# Reshaping a minibinder against a Bacteroidales glycosyltransferase

The target was a glycosyltransferase from Bacteroidales, possibly a single domain of the enzyme. Its site was a largely hydrophobic surface of helices and strands, dotted with charged residues.

Target sequence: MKIIRASTVPGSLDTFCRGLLKELREQEGYEVVAVSSPGPAMHDIEEREGVRTAAVPMERRMAPLKDFVSLWRLIRVFRSEKPRMVHSITPKAGLLCMMAAWMCRVPVRVHTFTGLVFPTASGLTRRLLILTDRLTCACAT

Starting 86-residue minibinder: DPVRPSIFAVDLVIVLEEVGGRKTYRLYARVSKAAKVLPDSQLEEMLDAGQKAIDEAAKKSLEAARIVAQRGADRITHAYYKVLTQ

The two are predicted to dock like this:
């Protein structure tokens, strides 16, 4: 069974999922593919976790044109890999991967929200965060 | 025959909170229909264990607490994988 684990930048998977992808492979028998932006941590993930990686550039900040290109590239990766599950972390990867997985009819779509919302965040920033989270949830459910 | 798409969101939210002028992380579960596949007591135990690990890490730094919180959320989510993929 093939599972895609995704983050916007590879450092997130490298830090937050350290050892967990290897556990999925060895203890549960999943085939795991890590998807994230290019970066040196992708090599570290491959070596430490024993998983394949696929690089898809994703911008942390709002970049609508680049985000559309990233979405299209994710769709192609998901159609090629045909995973049973896509599980994303971090906001941009959540938005793009959940949309791509929904469009590709991936049976299981999971996102872990890193709800790092400061209680004092001001109006426009707060509205953008809420809107992004709503779209991610709609694609995941 | 394709498996029917799962209707689920295991929404494990990690919130930065300020209590008494000090910043900490709190792990919440806002769980969709998928959470019904594990007993509520099992989810509560995993959340409690995760929160204890977060509080211990916060003694060192806020960054350590953030890392432990994210790992705890992923580990709890991994407990649902078998049910979600059946």
């Amino acid at each position: 069974m093939k599972i895609i684990r995704a983050s916007t930048v590879p450092g997130s998977l490298d830090t937050f999922c350290r050892g967990l992808l290897k556990e999925l492979r060895e203890q549960e028998g999943y085939e795991v593919v890590a998807v994230s932006s290019p970066g040196p941590a992708m090599h570290d993930i491959e070596e430490r976790e024993g998983v394949r990686t696929a690089a898809v550039p994703m911008e942390r900040r709002m970049a609508p044109l680049k985000d559309f290109v990233s979405l299209w590239r994710l769709i192609r990766v998901f159609r090629s890999e045909k995973p049973r599950m896509v599980h994303s972390i971090t906001p941009k990867a959540g938005l793009l991967c959940m949309m791509a997985a929904w469009m590709c009819r991936v049976p299981v779509r999971v996102h872990t929200f890193t709800g790092l919302v400061f209680p004092t965040a001001s109006g426009l920033t707060r509205r953008l965060l809420i809107l992004t989270d709503r779209l991610t949830c709609a694609c995941a459910t | 025959d394709p498996v029917r798409p799962s209707i689920f969101a295991v929404d494990l939210v990690i919130v930065l909170e300020e209590v008494g002028g000090r910043k900490t992380y709190r792990l919440y579960a806002r769980v969709s229909k998928a959470a019904k596949v594990l007993p509520d007591s099992q989810l509560e135990e995993m959340l409690d264990a995760g929160q204890k690990a977060i509080d211990e890490a916060a003694k060192k730094s806020l960054e350590a607490a953030r890392i432990v919180a994210q790992r705890g959320a992923d580990r709890i989510t991994h407990a649902y994988y078998k049910v979600l993929t059946q």

Initially, the binder's second helix made most of the contacts: its Ile67 lay against target Phe16, its Asp74 formed a salt bridge with target Arg5, and its Tyr81 sat among target Ile3, Tyr30 and Met85. Each trial changed the incumbent, the best binder so far. All structures and binding outcomes here were predicted by computer, not measured.

## Trial 1: V13H + Q70H + Y81F

Computed binding went up with V13H + Q70H + Y81F, and all three changes were kept. His13 settled against target Phe113, while His70 reached target Ile89. Phe81 gave up tyrosine's hydrogen bond to target His87 but gained target Met1, Arg84 and Val108 as neighbours. Broader packing probably helped, though this trial could not apportion the credit.

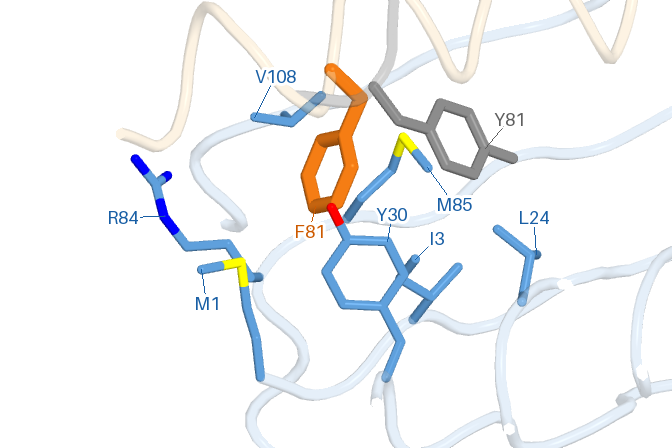
Y81F, with the old side chain gray, the new one orange, and target residues including Ile3, Tyr30 and Met85 blue. Here and below, any dashes link polar atoms that lie close in one sampled model; the text counts only contacts that most of the models share.

## Trial 2: L16H

L16H was predicted to destabilize the complex and was dropped. On the binder's first strand, Leu16 had only grazed target Gly115, whereas histidine made a backbone hydrogen bond to it and leaned on target Leu116. These added contacts did not explain the loss.

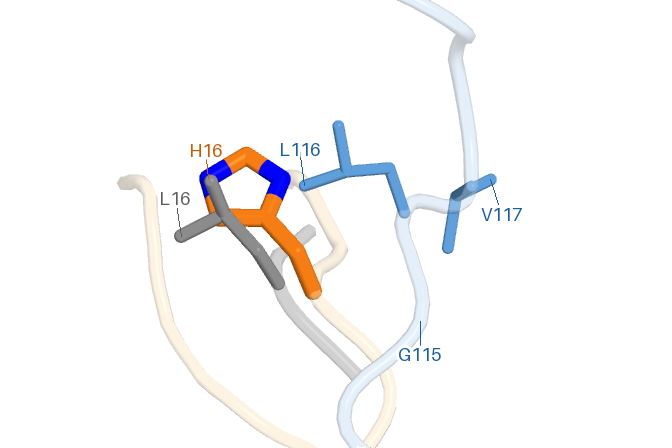
L16H beside target Gly115, Leu116 and Val117.

## Trial 3: R66P + R75S + K82E

With R66P + R75S + K82E, computed binding fell steeply, and the binder could not be placed reliably. In the incumbent, Arg66 covered target Phe16, while Arg75 and Lys82 formed salt bridges with target Glu23 and Glu28. Proline may have disrupted the helix, or losing the complementary charges may have loosened it from the target.

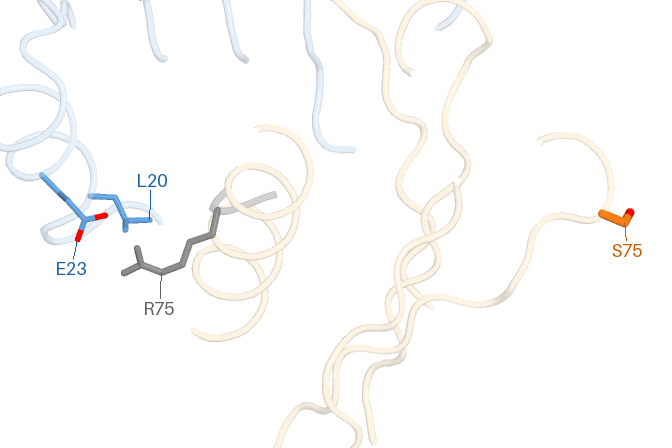
R75S, laid onto the earlier design's pose, near target Leu20 and Glu23.

## Trial 4: I14W + E63Y

I14W + E63Y lowered computed binding, so the incumbent stayed. Ile14 had rested on target Thr112, with backbone hydrogen bonds to target Phe113 and Gly115. Tryptophan met target Thr114 instead, perhaps too bulky to preserve the strand pairing. Binder position 63 remained marginal.

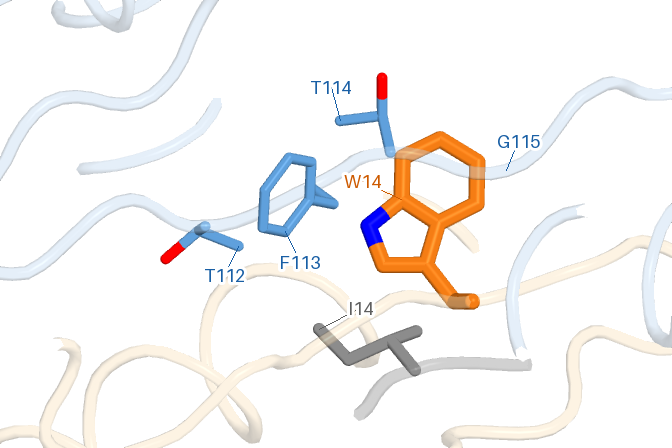
I14W along target Thr112 to Gly115.

## Trial 5: H70N + K82Q

H70N + K82Q was predicted to destabilize the complex severely, leaving no trustworthy arrangement. Asparagine probably could not span target Phe16 and Ile89 as His70 had, and neutral glutamine could not replace the salt bridge to target Glu28. Either might have been responsible.

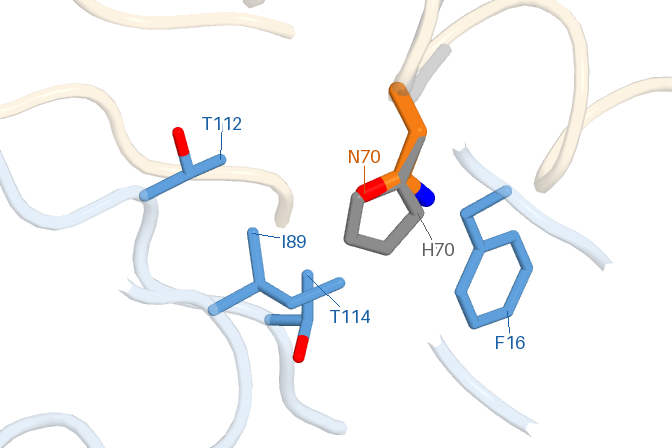
H70N near target Phe16, Ile89, Thr112 and Thr114.

## Trial 6: D11L + H78L

D11L + H78L raised computed binding and became the incumbent. Leu78 kept histidine's contact with target Leu24 and added target Glu28, while binder Thr77 gained target Met85. Leu11, on the strand, only brushed target Phe113. A more hydrophobic helix face was one plausible cause, and removing the aspartate's charge another.

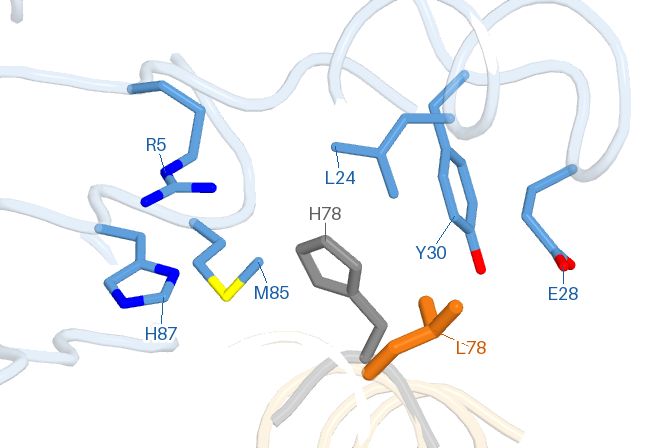
H78L among target Leu24, Glu28, Tyr30 and Met85.

## Trial 7: L12F

L12F was predicted to stabilize the complex and was carried forward. Leucine had offered a backbone hydrogen bond to target Phe113. Phenylalanine kept it, added another to target His111, and lay across target Val110 and Thr112. The broad ring apparently helped seat the binder's strand along the target's.

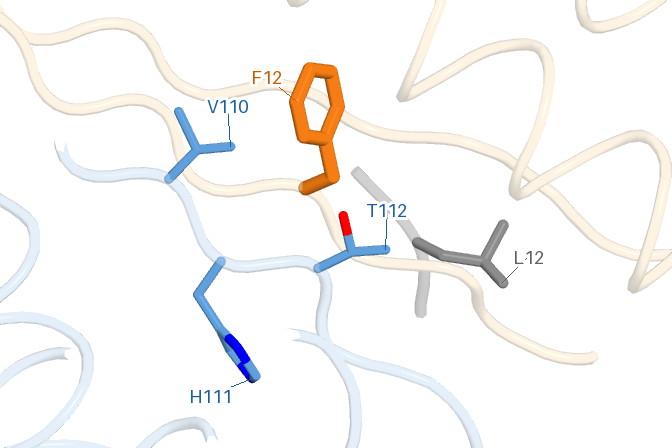
L12F, with the old binder laid onto the new pose, beside target Val110, His111 and Thr112.

## Trial 8: S6N + R71K

S6N + R71K left computed binding essentially unchanged, and the incumbent stood. Binder position 6 skimmed target Pro107 either way, and Lys71 lost only arginine's faint contact with target Arg18. Both seemed peripheral.

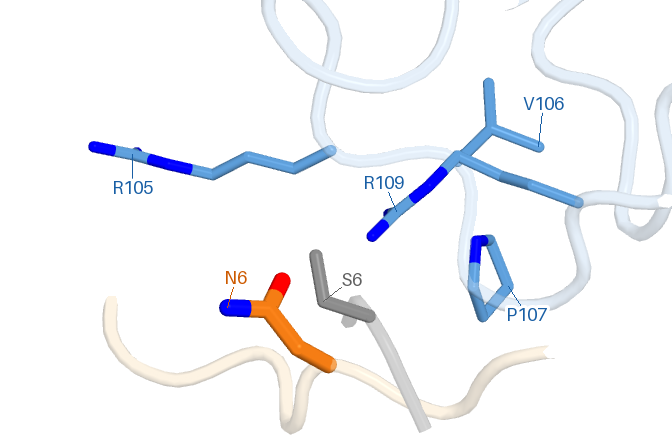
S6N near target Arg105, Pro107 and Arg109.

## Trial 9: F8Y + A73E + K82R

Computed binding dropped sharply with F8Y + A73E + K82R, and no dependable complex emerged. Phe8 had rested on target Val108, Ala73 had been near target Thr112, and Lys82 had paired with target Glu28. An added hydroxyl, a crowded carboxylate or arginine's different geometry could each have interfered.

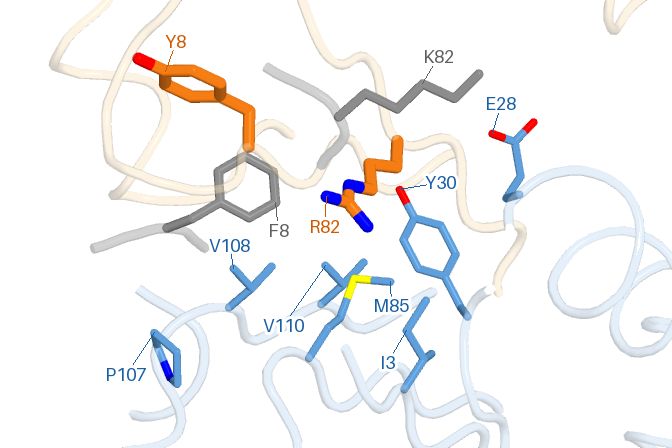
F8Y + K82R, laid onto the earlier design's pose, with target Glu28, Tyr30, Pro107 and Val108.

## Trial 10: F8L + F12L

F8L + F12L sent computed binding down and was discarded. Binder position 8 lost its backbone hydrogen bonds to target Pro107 and Arg109, and position 12 lost target Val110. Between them, binder Val10 also lost its backbone pairing, suggesting that the rings had helped hold this stretch in place.

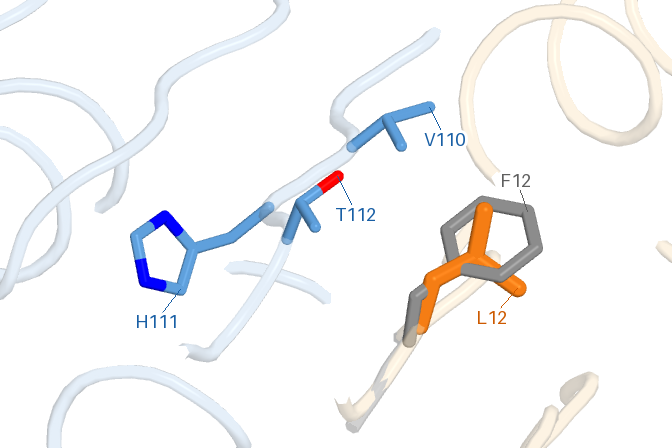
F12L beside target Val110, His111 and Thr112.

## Trial 11: F81Y + T85N

A large destabilization was predicted for F81Y + T85N. Tyr81 traded target Ile3 for target Met1, and Asn85 added a hydrogen bond to target Arg84. That bond evidently did not offset the cost, which may have come from placing a hydroxyl among mostly nonpolar neighbours.

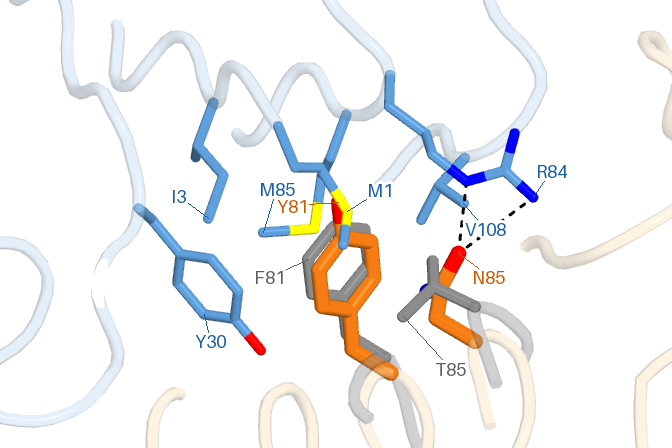
F81Y + T85N among target Met1, Ile3, Tyr30 and Arg84.

## Trial 12: I7P + V10L

Computed binding rose with I7P + V10L, giving a new incumbent. Pro7 made only light contacts around target Pro107. Leu10 stayed on target Val110 and kept the backbone bond to target His111, but lost that to target Arg109. The contacts offered no clear explanation, though proline may have stiffened the loop.

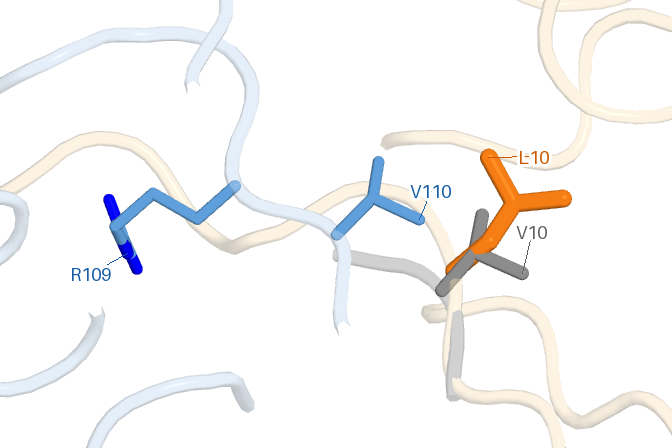
V10L beside target Arg109 and Val110.

## Trial 13: I14M + T77I

I14M + T77I was predicted to destabilize the complex and was set aside. Both positions kept their partners, but binder Phe12 came off target Val110. Since Ile77 also touched that valine, crowding was possible, as was a cost from methionine's flexibility.

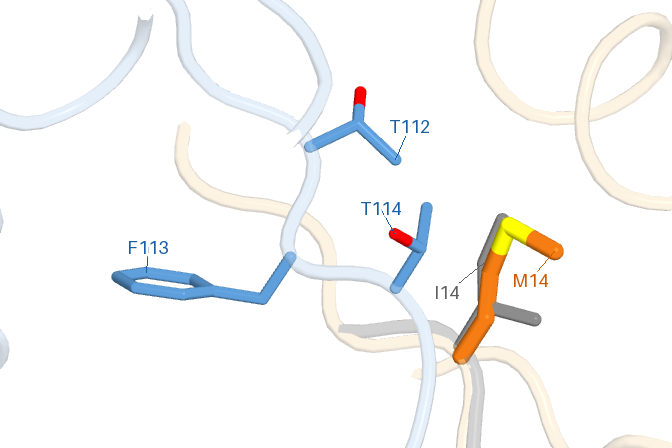
I14M beside target Thr112, Phe113 and Thr114.

## Trial 14: P2L + P5D + T77A

Computed binding held about level with P2L + P5D + T77A, which was not adopted. Ala77 gave up most of threonine's packing against target Met85, His87 and Val110. Leu2 found target Pro107, and Asp5 made no lasting contact. Gains and losses may have cancelled.

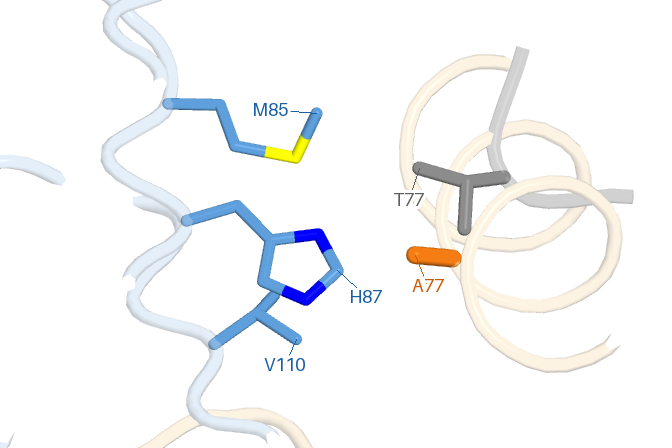
T77A facing target Met85, His87 and Val110.

## Trial 15: I14V + L78H

With I14V + L78H, computed binding went down. The shorter Val14 retained backbone pairing but no longer covered target Thr112, and His78 exchanged target Leu24 for target Tyr30. Lost nonpolar packing at either position could have accounted for the decline.

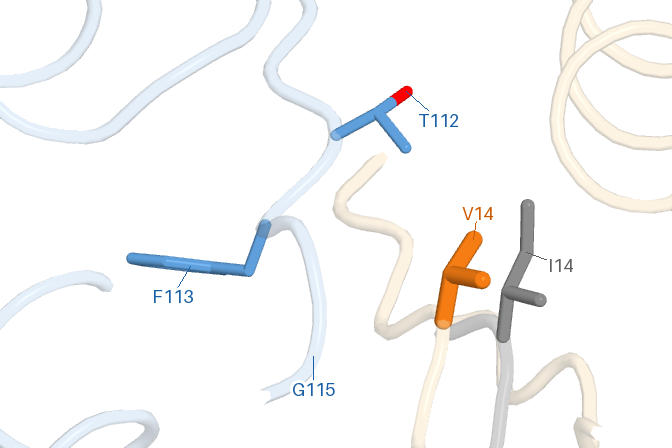
I14V near target Thr112, Phe113 and Gly115.

## Trial 16: F81Y

F81Y alone was predicted to destabilize the complex greatly. The ring kept its neighbours and added target Met1, while binder Thr85 lost target Arg84. This isolated the hydroxyl as the cause, presumably because it was costly to bury or nudged the helix end aside.

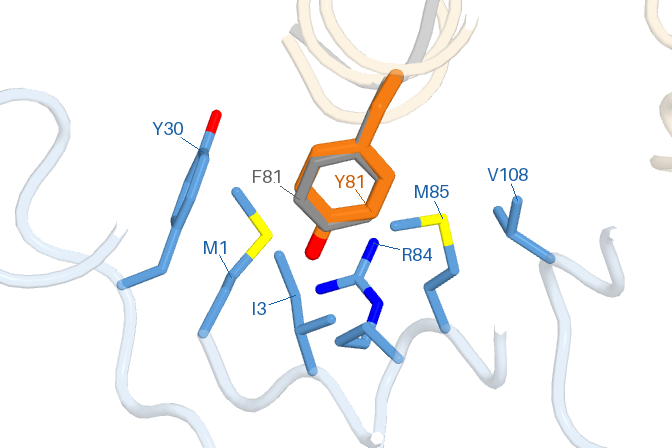
F81Y among target Ile3, Tyr30, Arg84, Met85 and Val108.

## Trial 17: H13E + E63M

H13E + E63M drove computed binding far down, and the binder shifted on the target. Glu13 abandoned histidine's contact with target Phe113, and Met63 lost a weak touch on target Thr15 and Phe16. Losing the ring contact seemed the likelier cause, though it was not isolated.

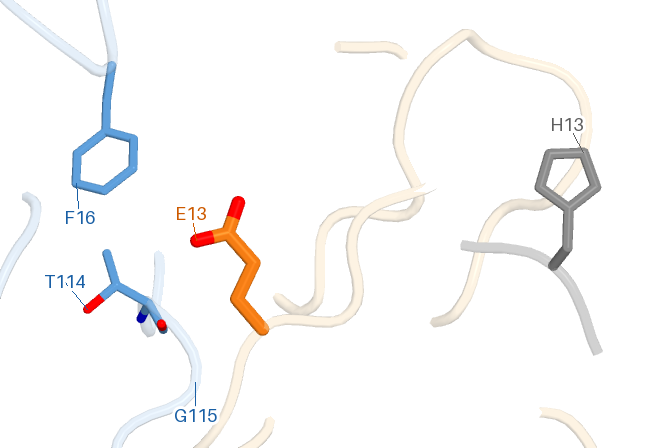
H13E, with the old binder laid onto the new pose, near target Phe16, Thr114 and Gly115.

## The resulting design

The best design came from trial 12 and carried I7P + V10L + D11L + L12F + V13H + Q70H + H78L + Y81F. Its computed binding was far above the starting design's, and its interface was confidently predicted.

Final sequence: DPVRPSPFALLFHIVLEEVGGRKTYRLYARVSKAAKVLPDSQLEEMLDAGQKAIDEAAKKSLEAARIVAHRGADRITLAYFKVLTQ

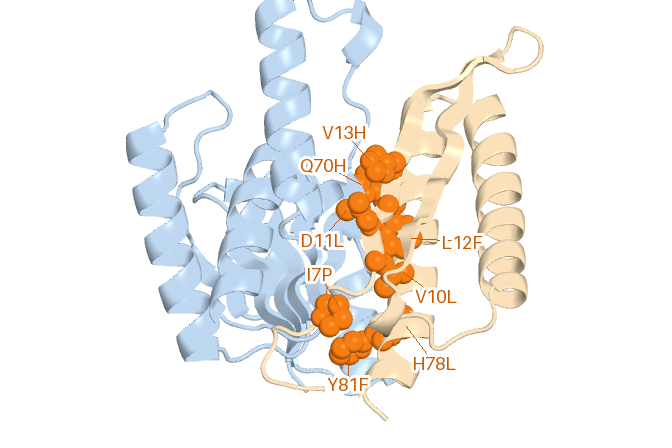
The final complex, with the target pale blue, the binder pale orange, and side chains that differ from the start as orange spheres.

## What this target wants

The predictions favored a binder that gripped with both a strand and a helix. Binder positions 9 to 14 paired with the target backbone from Arg109 to Phe113. Phenylalanine at 12 had direct support, while histidine at 13, isoleucine at 14 and phenylalanine at 8 were favored only in combined trials.

On the helix, the clearest preference was phenylalanine at 81, amid target Ile3, Tyr30, Met85 and Val108. Less certainly, the predictions favored leucine at 78 against target Leu24, histidine at 70 across target Phe16 and Ile89, and lysine at 82 opposite target Glu28. Binder Asp74 paired with target Arg5 but was never varied.

Above all, the predictions argued against tyrosine at binder position 81. They also cautioned against replacing its Lys82, resizing its Ile14, putting glutamate at 13 or introducing proline into the helix. Extra hydrogen bonds alone did not guarantee better computed binding.